# Nanobody variants against a bacterial PTS EIIA type-2 domain

A lone histidine, carried on a strand among helices and loops, marks the site examined here on a bacterial PTS EIIA type-2 domain-containing protein. All structures and binding outcomes below are computed predictions, not experimental measurements.

Target sequence: MKIADFLSKDCIKIGLTSKSKKDVLEEMVDVLAAAGKIKDKKKVLEALMEREELGSTGIGQGVAIPHGKTDEVGEIVAAFGLSKDGVGFDTLDGDPVNIFFLLLAPHNASGIHLKSLAKISGLLKDKYFRKALSGCHKAEDVLGVISSEEKLKT

Starting nanobody sequence: EVQLVESGGGLVQPGGSLRLSCAASGFTFEKRFMSWVRQAPGKGLEWIGRILDFGQAQYNPSLKSLVTISRDNSKNTLYLQMNSLRAEDTATYYCATPGGSFGGNVLAYWGQGTTVTVSS

A model of the two together, with the target as the first chain:
Amino acid sequence: MKIADFLSKDCIKIGLTSKSKKDVLEEMVDVLAAAGKIKDKKKVLEALMEREELGSTGIGQGVAIPHGKTDEVGEIVAAFGLSKDGVGFDTLDGDPVNIFFLLLAPHNASGIHLKSLAKISGLLKDKYFRKALSGCHKAEDVLGVISSEEKLKT
Amino acid sequence: EVQLVESGGGLVQPGGSLRLSCAASGFTFEKRFMSWVRQAPGKGLEWIGRILDFGQAQYNPSLKSLVTISRDNSKNTLYLQMNSLRAEDTATYYCATPGGSFGGNVLAYWGQGTTVTVSS
């Protein structure tokens, strides 16, 4: 599976403006709603916050992978966001988060949800990939960087 | 109620290997990040690492080459594989998991621990 199969350019926001965990999750959910990917923003945000309360998805080195299962999506969907100033996200290393890769899946897609999270997290271990993402100026750049990285890691 | 029970501790020779287990109940294990922490006699807590709900592990850099964390969601069990053990790895080993709290990294629930002694 390729990340572009569930991340469209309409779900990429360069220049997140939020300053807190809840606000940035809501900002990213708004991106998905505007792209027509979710039915009920409130239920989606609740699923993401419920997951966050079980342990922060801020995985360190400026990266967070917020995720949740909800039947407000009919298939696996992703959103991608960049924050120049960074967002406090309760990360293990204490650093703010600049790169957000959000993933939602319906409850009946748990297997592909976990595989997709593992793939995304694996790519984000590479500091050169993170730097390339941070340098993107538009959604097409983000998709190009991801596609190139997938080819290198297959 | 949340319960975490460690097992697999014991006496092991230097250079040996050991696998610890942590049996979890009272919560949705597959959704939780799970952590290992140790405490050597007379010392403070030392974070070993954690494993994310999707199976990726993150480690204390000083221990990264010595340990492997894994999970089996079908058995609600967390594992710690330790290799090339040294006397300084003698400690009580705890599994732990965050609760709904500030910080998201606050380990709210802890097991009682299992003791590992590395001695010839």

Residues are numbered sequentially along each chain, without an antibody numbering scheme. Each design adds one nanobody mutation to the baseline, the best design up to that point.

## CDR3 and the target loops

G103N replaces a CDR3 glycine whose contacts are unknown, because the starting nanobody cannot be placed reliably on the target. When the mutation is modeled, the complex is stabilized. N103 rests against target D90, and either this contact or reduced loop flexibility may help settle CDR3. G103N enters the baseline.

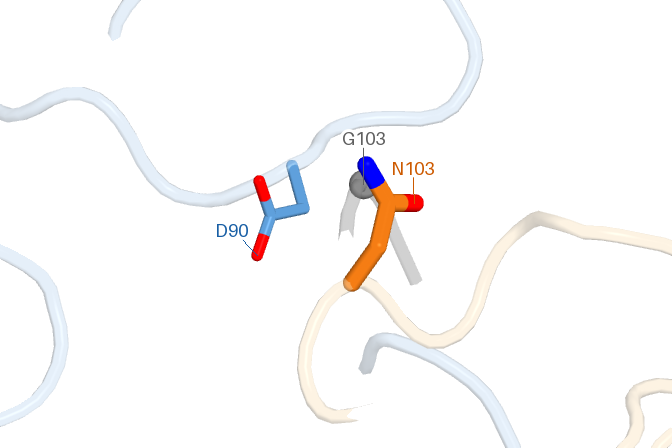
G103N beside target D90, with the old residue in gray, the new side chain in orange and target residues in blue. Each close-up shows one of several predicted models, with close polar atoms joined by dashes; only those that persist from model to model count as bonds in the text.

G104H alters the next glycine, which forms a backbone-to-backbone hydrogen bond with target S56. The substitution sharply reduces predicted affinity. No dependable binding mode remains, perhaps because so close an approach of two backbones leaves no room for a ring.

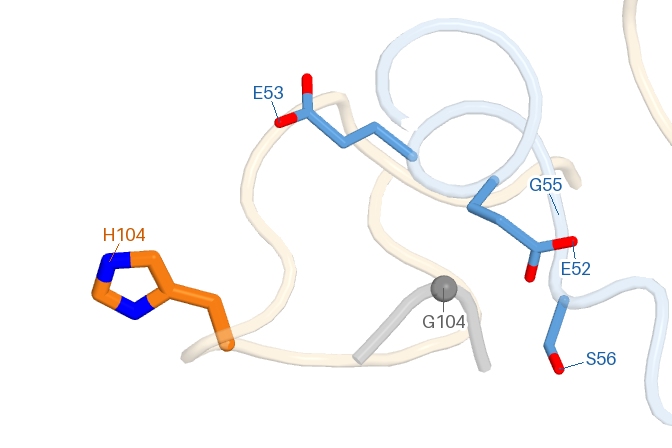
G104H overlaid on the earlier design's pose, with target E52, E53, G55 and S56.

G100L puts leucine at another CDR3 glycine, whose backbone hydrogen-bonds to that of target E53. The predicted effect on binding, judged against the baseline, is a large reduction. The nanobody's placement becomes uncertain, suggesting that a side chain crowds this contact or reshapes the loop.

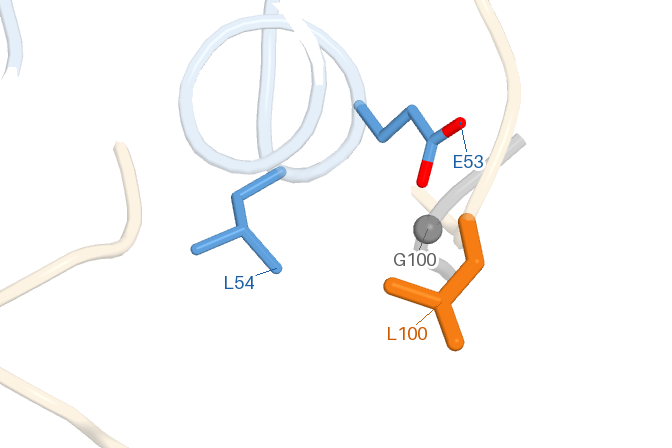
G100L with target E53 and L54.

## The L54 surface and the H67 pocket

R32Y exchanges a CDR1 arginine that lies against target L54 for an aromatic residue. When it is modeled, the complex is destabilized. Y32 still touches L54, and nanobody N103 gains a backbone hydrogen bond to target K21, so the contacts do not explain the decline.

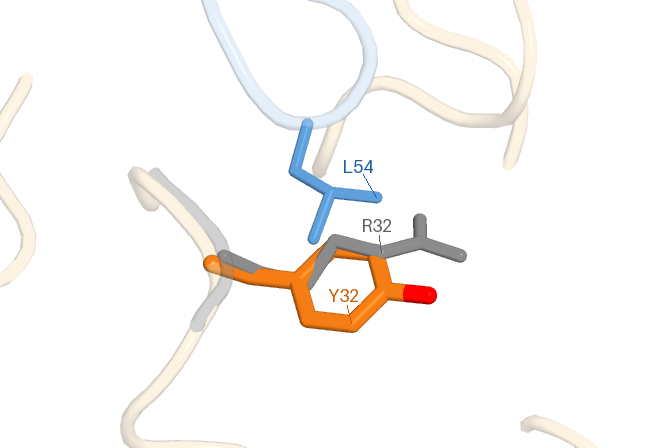
R32Y with target L54.

F54Y adds a hydroxyl to the CDR2 phenylalanine seated among target I65, H67, L114, L117, A118 and S121. The substitution greatly reduces predicted affinity. The variant has no reliable docked position. This largely nonpolar pocket probably accommodates neither the extra length nor a buried polar group.

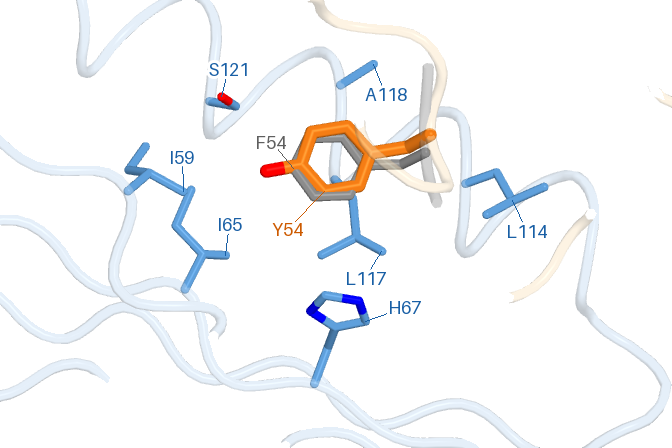
F54Y with target I59, I65, H67, L114, L117, A118 and S121.

F54L offers the same pocket a smaller, aliphatic side chain. Its computed effect on binding is a large reduction from the baseline. The complex is no longer well defined, which suggests that hydrophobicity alone cannot replace the size and flat shape of the ring.

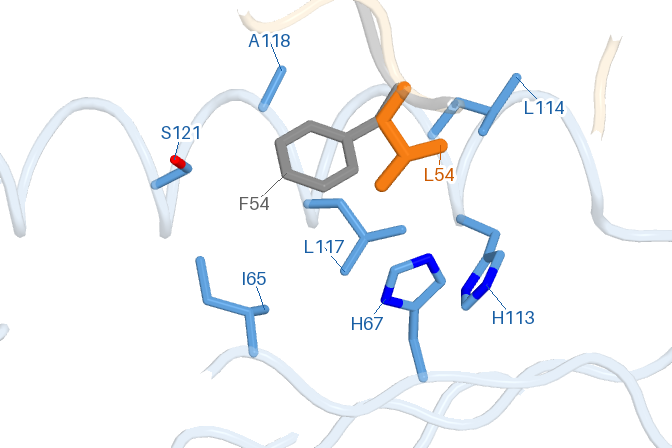
F54L overlaid on the earlier design's pose, with target I65, H67, H113, L114, L117, A118 and S121.

G100N places a polar residue at the CDR3 glycine that pairs with the target E53 backbone. When it is modeled, the complex is strongly destabilized. As with leucine, no trustworthy placement emerges. Since polar and nonpolar replacements fare alike, the position probably depends on glycine's small size or backbone freedom.

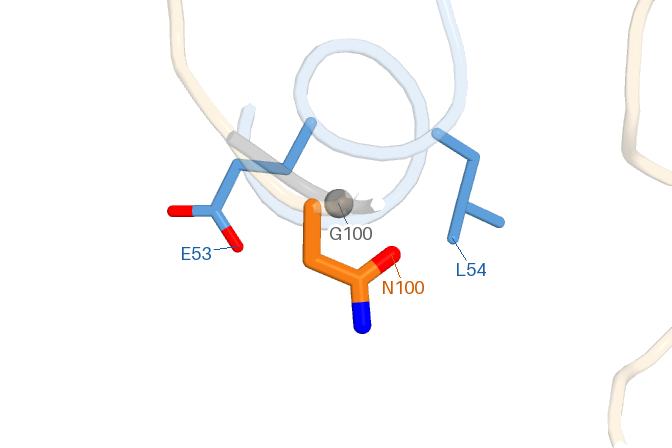
G100N with target E53 and L54.

F54V substitutes a short, branched side chain for the CDR2 ring lodged between target H67 and the helix bearing L117. Predicted affinity falls steeply. The binding mode is again unresolved, and the tyrosine, leucine and valine results together imply a pocket closely matched to phenylalanine.

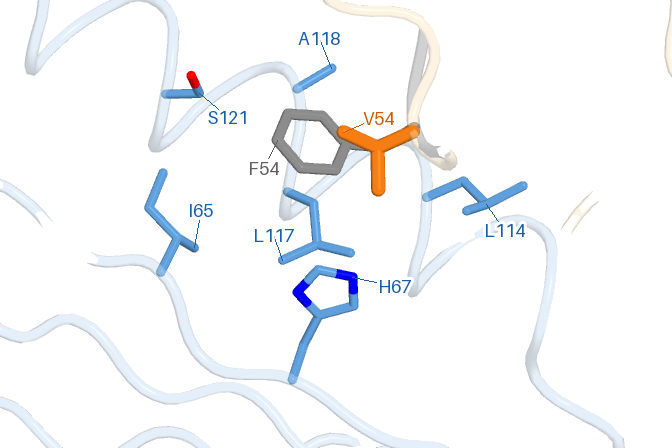
F54V overlaid on the earlier design's pose, with target I65, H67, L114, L117, A118 and S121.

R32S shortens the CDR1 side chain that leans on target L54 and removes its charge. Relative to the baseline, the predicted effect is a large loss of binding. The nanobody has no settled orientation, possibly because serine is too short to cover L54 or support the loop.

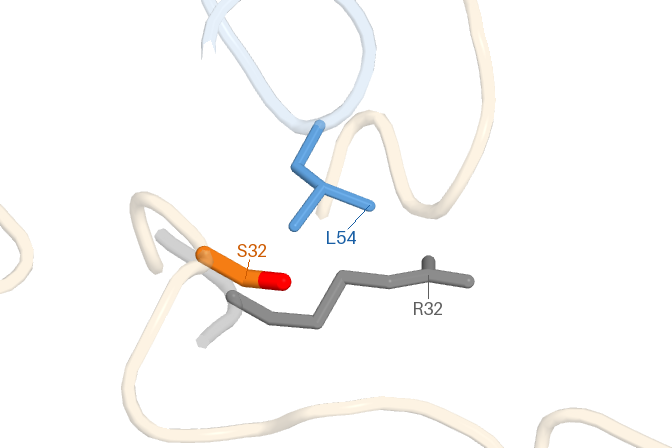
R32S with target L54.

## Charged and aromatic side chains of CDR1 and CDR3

K31D reverses the charge of a CDR1 lysine that contacts target L54 and makes a backbone hydrogen bond to target R51. When it is modeled, the complex is stabilized. D31 keeps the hydrogen bond and trades the L54 contact for a salt bridge with target K69, which now also pairs with nanobody E30. Better charge complementarity is the likely cause. K31D joins G103N in the baseline.

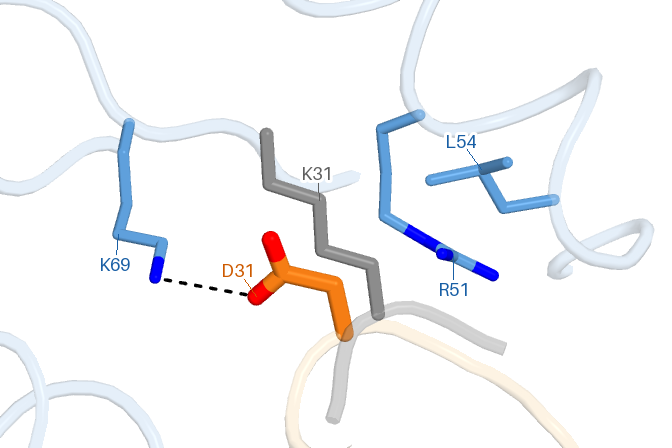
K31D with target R51, L54 and K69.

F102Y adds a hydroxyl to the CDR3 ring that touches target M49. The substitution is about neutral with respect to predicted affinity and is not retained. Y102 makes no persistent target contact, so the M49 interaction may contribute little in this background.

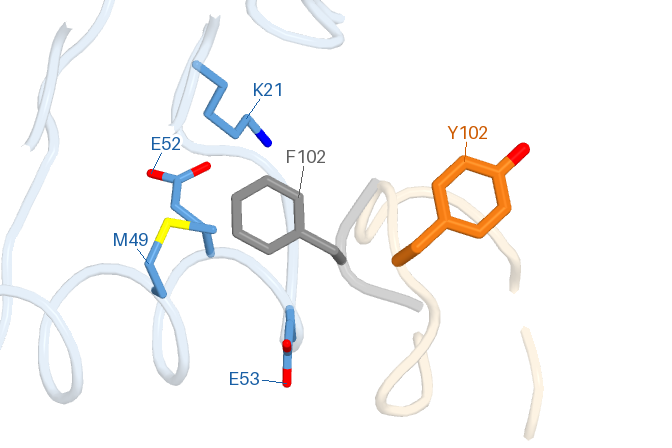
F102Y with target K21, M49, E52 and E53.

R32W sets a bulky indole where the CDR1 arginine meets target L54. Judged against the baseline, the effect is a large reduction in predicted binding. W32 preserves the L54 contact, leaving the loss unexplained. Tyrosine, serine and tryptophan all lack arginine's charge and flexible reach, either of which could matter.

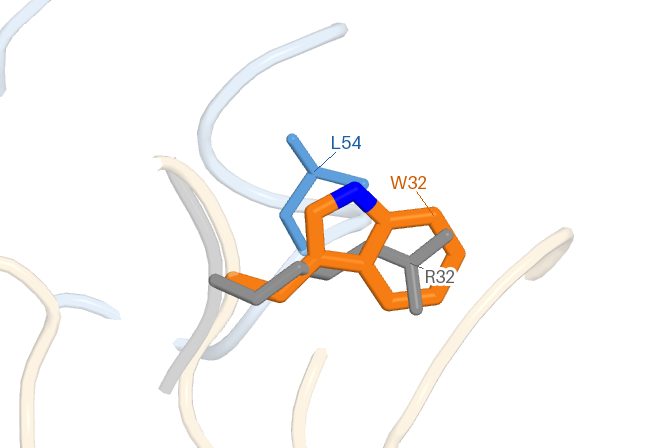
R32W with target L54.

## Contacts with the target loops and K69

Q58M replaces a CDR2 glutamine that hydrogen-bonds to the target I59 backbone and rests on target L92. In the model, the complex is destabilized. M58 touches both residues but cannot make that bond. Nanobody R50 gains a hydrogen bond to the target S56 backbone, while N103 loses contact with target D90. Nonpolar packing appears to be an inadequate substitute for the amide.

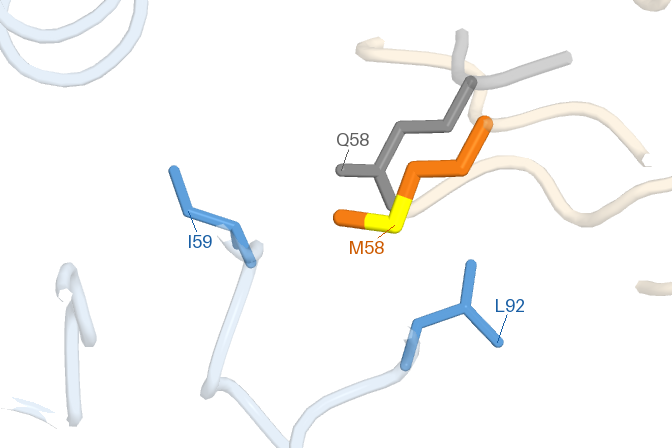
Q58M with target I59 and L92.

E30D shortens the CDR1 glutamate that forms a salt bridge with target K69 and a hydrogen bond with target S110. Predicted affinity is essentially unchanged, and the baseline keeps E30. D30 holds no stable target contact, but nanobody R50 bonds to the target S56 backbone and F102 reaches target K22 and L25. These gains may offset the losses.

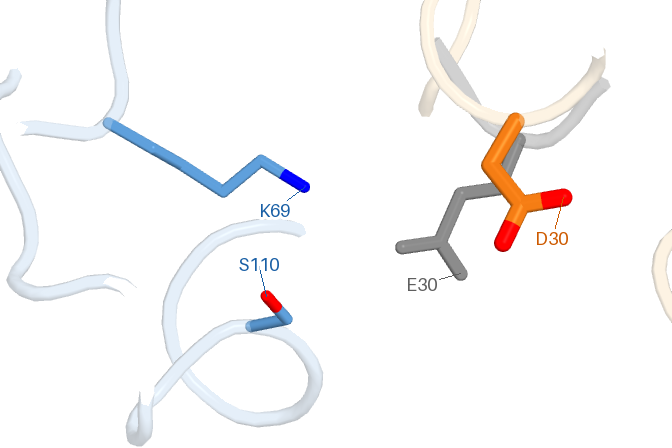
E30D with target K69 and S110.

N105P introduces proline at a CDR3 asparagine that hydrogen-bonds to the backbone of target D90. The computed effect on binding is a reduction from the baseline. P105 has no lasting contact with the target. Proline cannot donate a hydrogen bond and may also constrain the loop unfavorably.

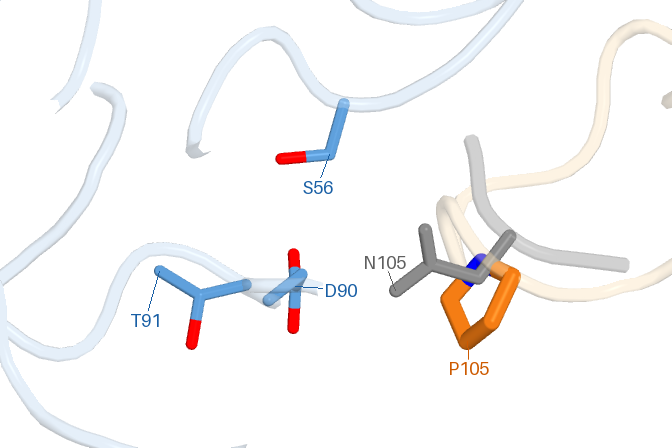
N105P with target S56, D90 and T91.

F33T puts a small polar residue in place of the CDR1 ring lying across target R51, G55, S56 and T57. When it is modeled, the complex is strongly stabilized, and the mutation is retained. T33 touches target G55 and hydrogen-bonds to the target L54 backbone through both its own backbone and its side chain. Nanobody R50 gains bonds to the backbone of target S56 and G58, and L52 meets target I59.

The nanobody also gives up the D31 bond to target R51, the F54 contact with target L114 and the Q56 bond to target S121. The smaller residue plausibly lets it settle closer to the target's G55–G60 loop, outweighing these losses.

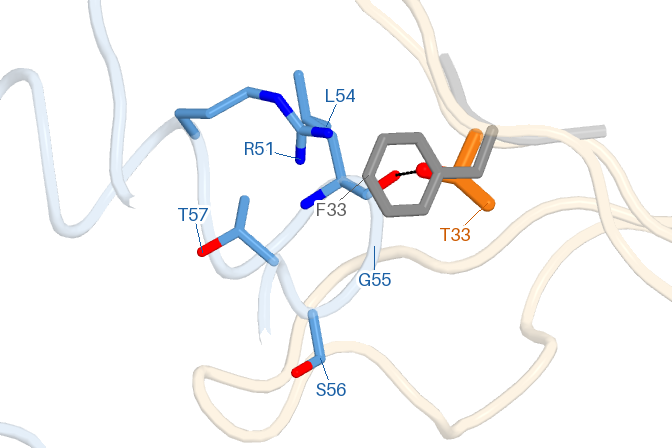
F33T with target R51, L54, G55, S56 and T57.

## The whole interface

The best design combines G103N, K31D and F33T. Its interface is modeled with confidence, and its predicted binding is far better than that of the starting nanobody.

Final sequence: EVQLVESGGGLVQPGGSLRLSCAASGFTFEDRTMSWVRQAPGKGLEWIGRILDFGQAQYNPSLKSLVTISRDNSKNTLYLQMNSLRAEDTATYYCATPGGSFNGNVLAYWGQGTTVTVSS

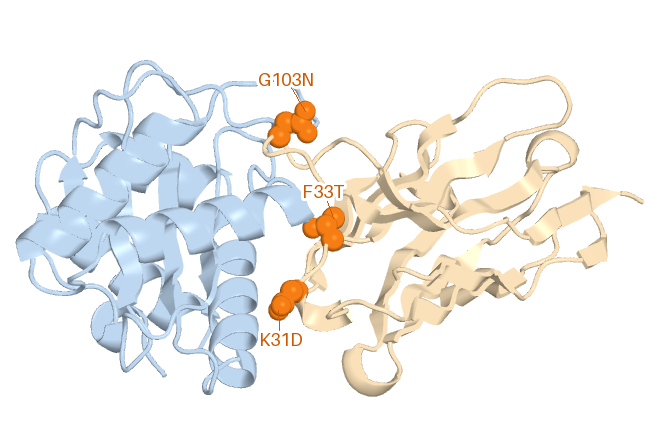
The final complex, with the target in pale blue, the nanobody in pale orange and the side chains changed by K31D, F33T and G103N as orange spheres.

The predictions favor a binder that fills the pocket beside target H67 with phenylalanine at position 54 and hydrogen-bonds to exposed target backbone through T33, R50, Q58 and N105. They favor glycine at CDR3 positions 100 and 104, asparagine at 103 beside target D90, an acidic residue at 31 facing target K69, and arginine at 32 against target L54. Positions 30 and 102 tolerate the conservative mutations tested.

The same predictions argue against shrinking or hydroxylating F54, adding side chains at 100 or 104, placing aromatic residues at 32 or 33, shortening R32 to serine, and exchanging the amides at 58 and 105 for nonpolar residues.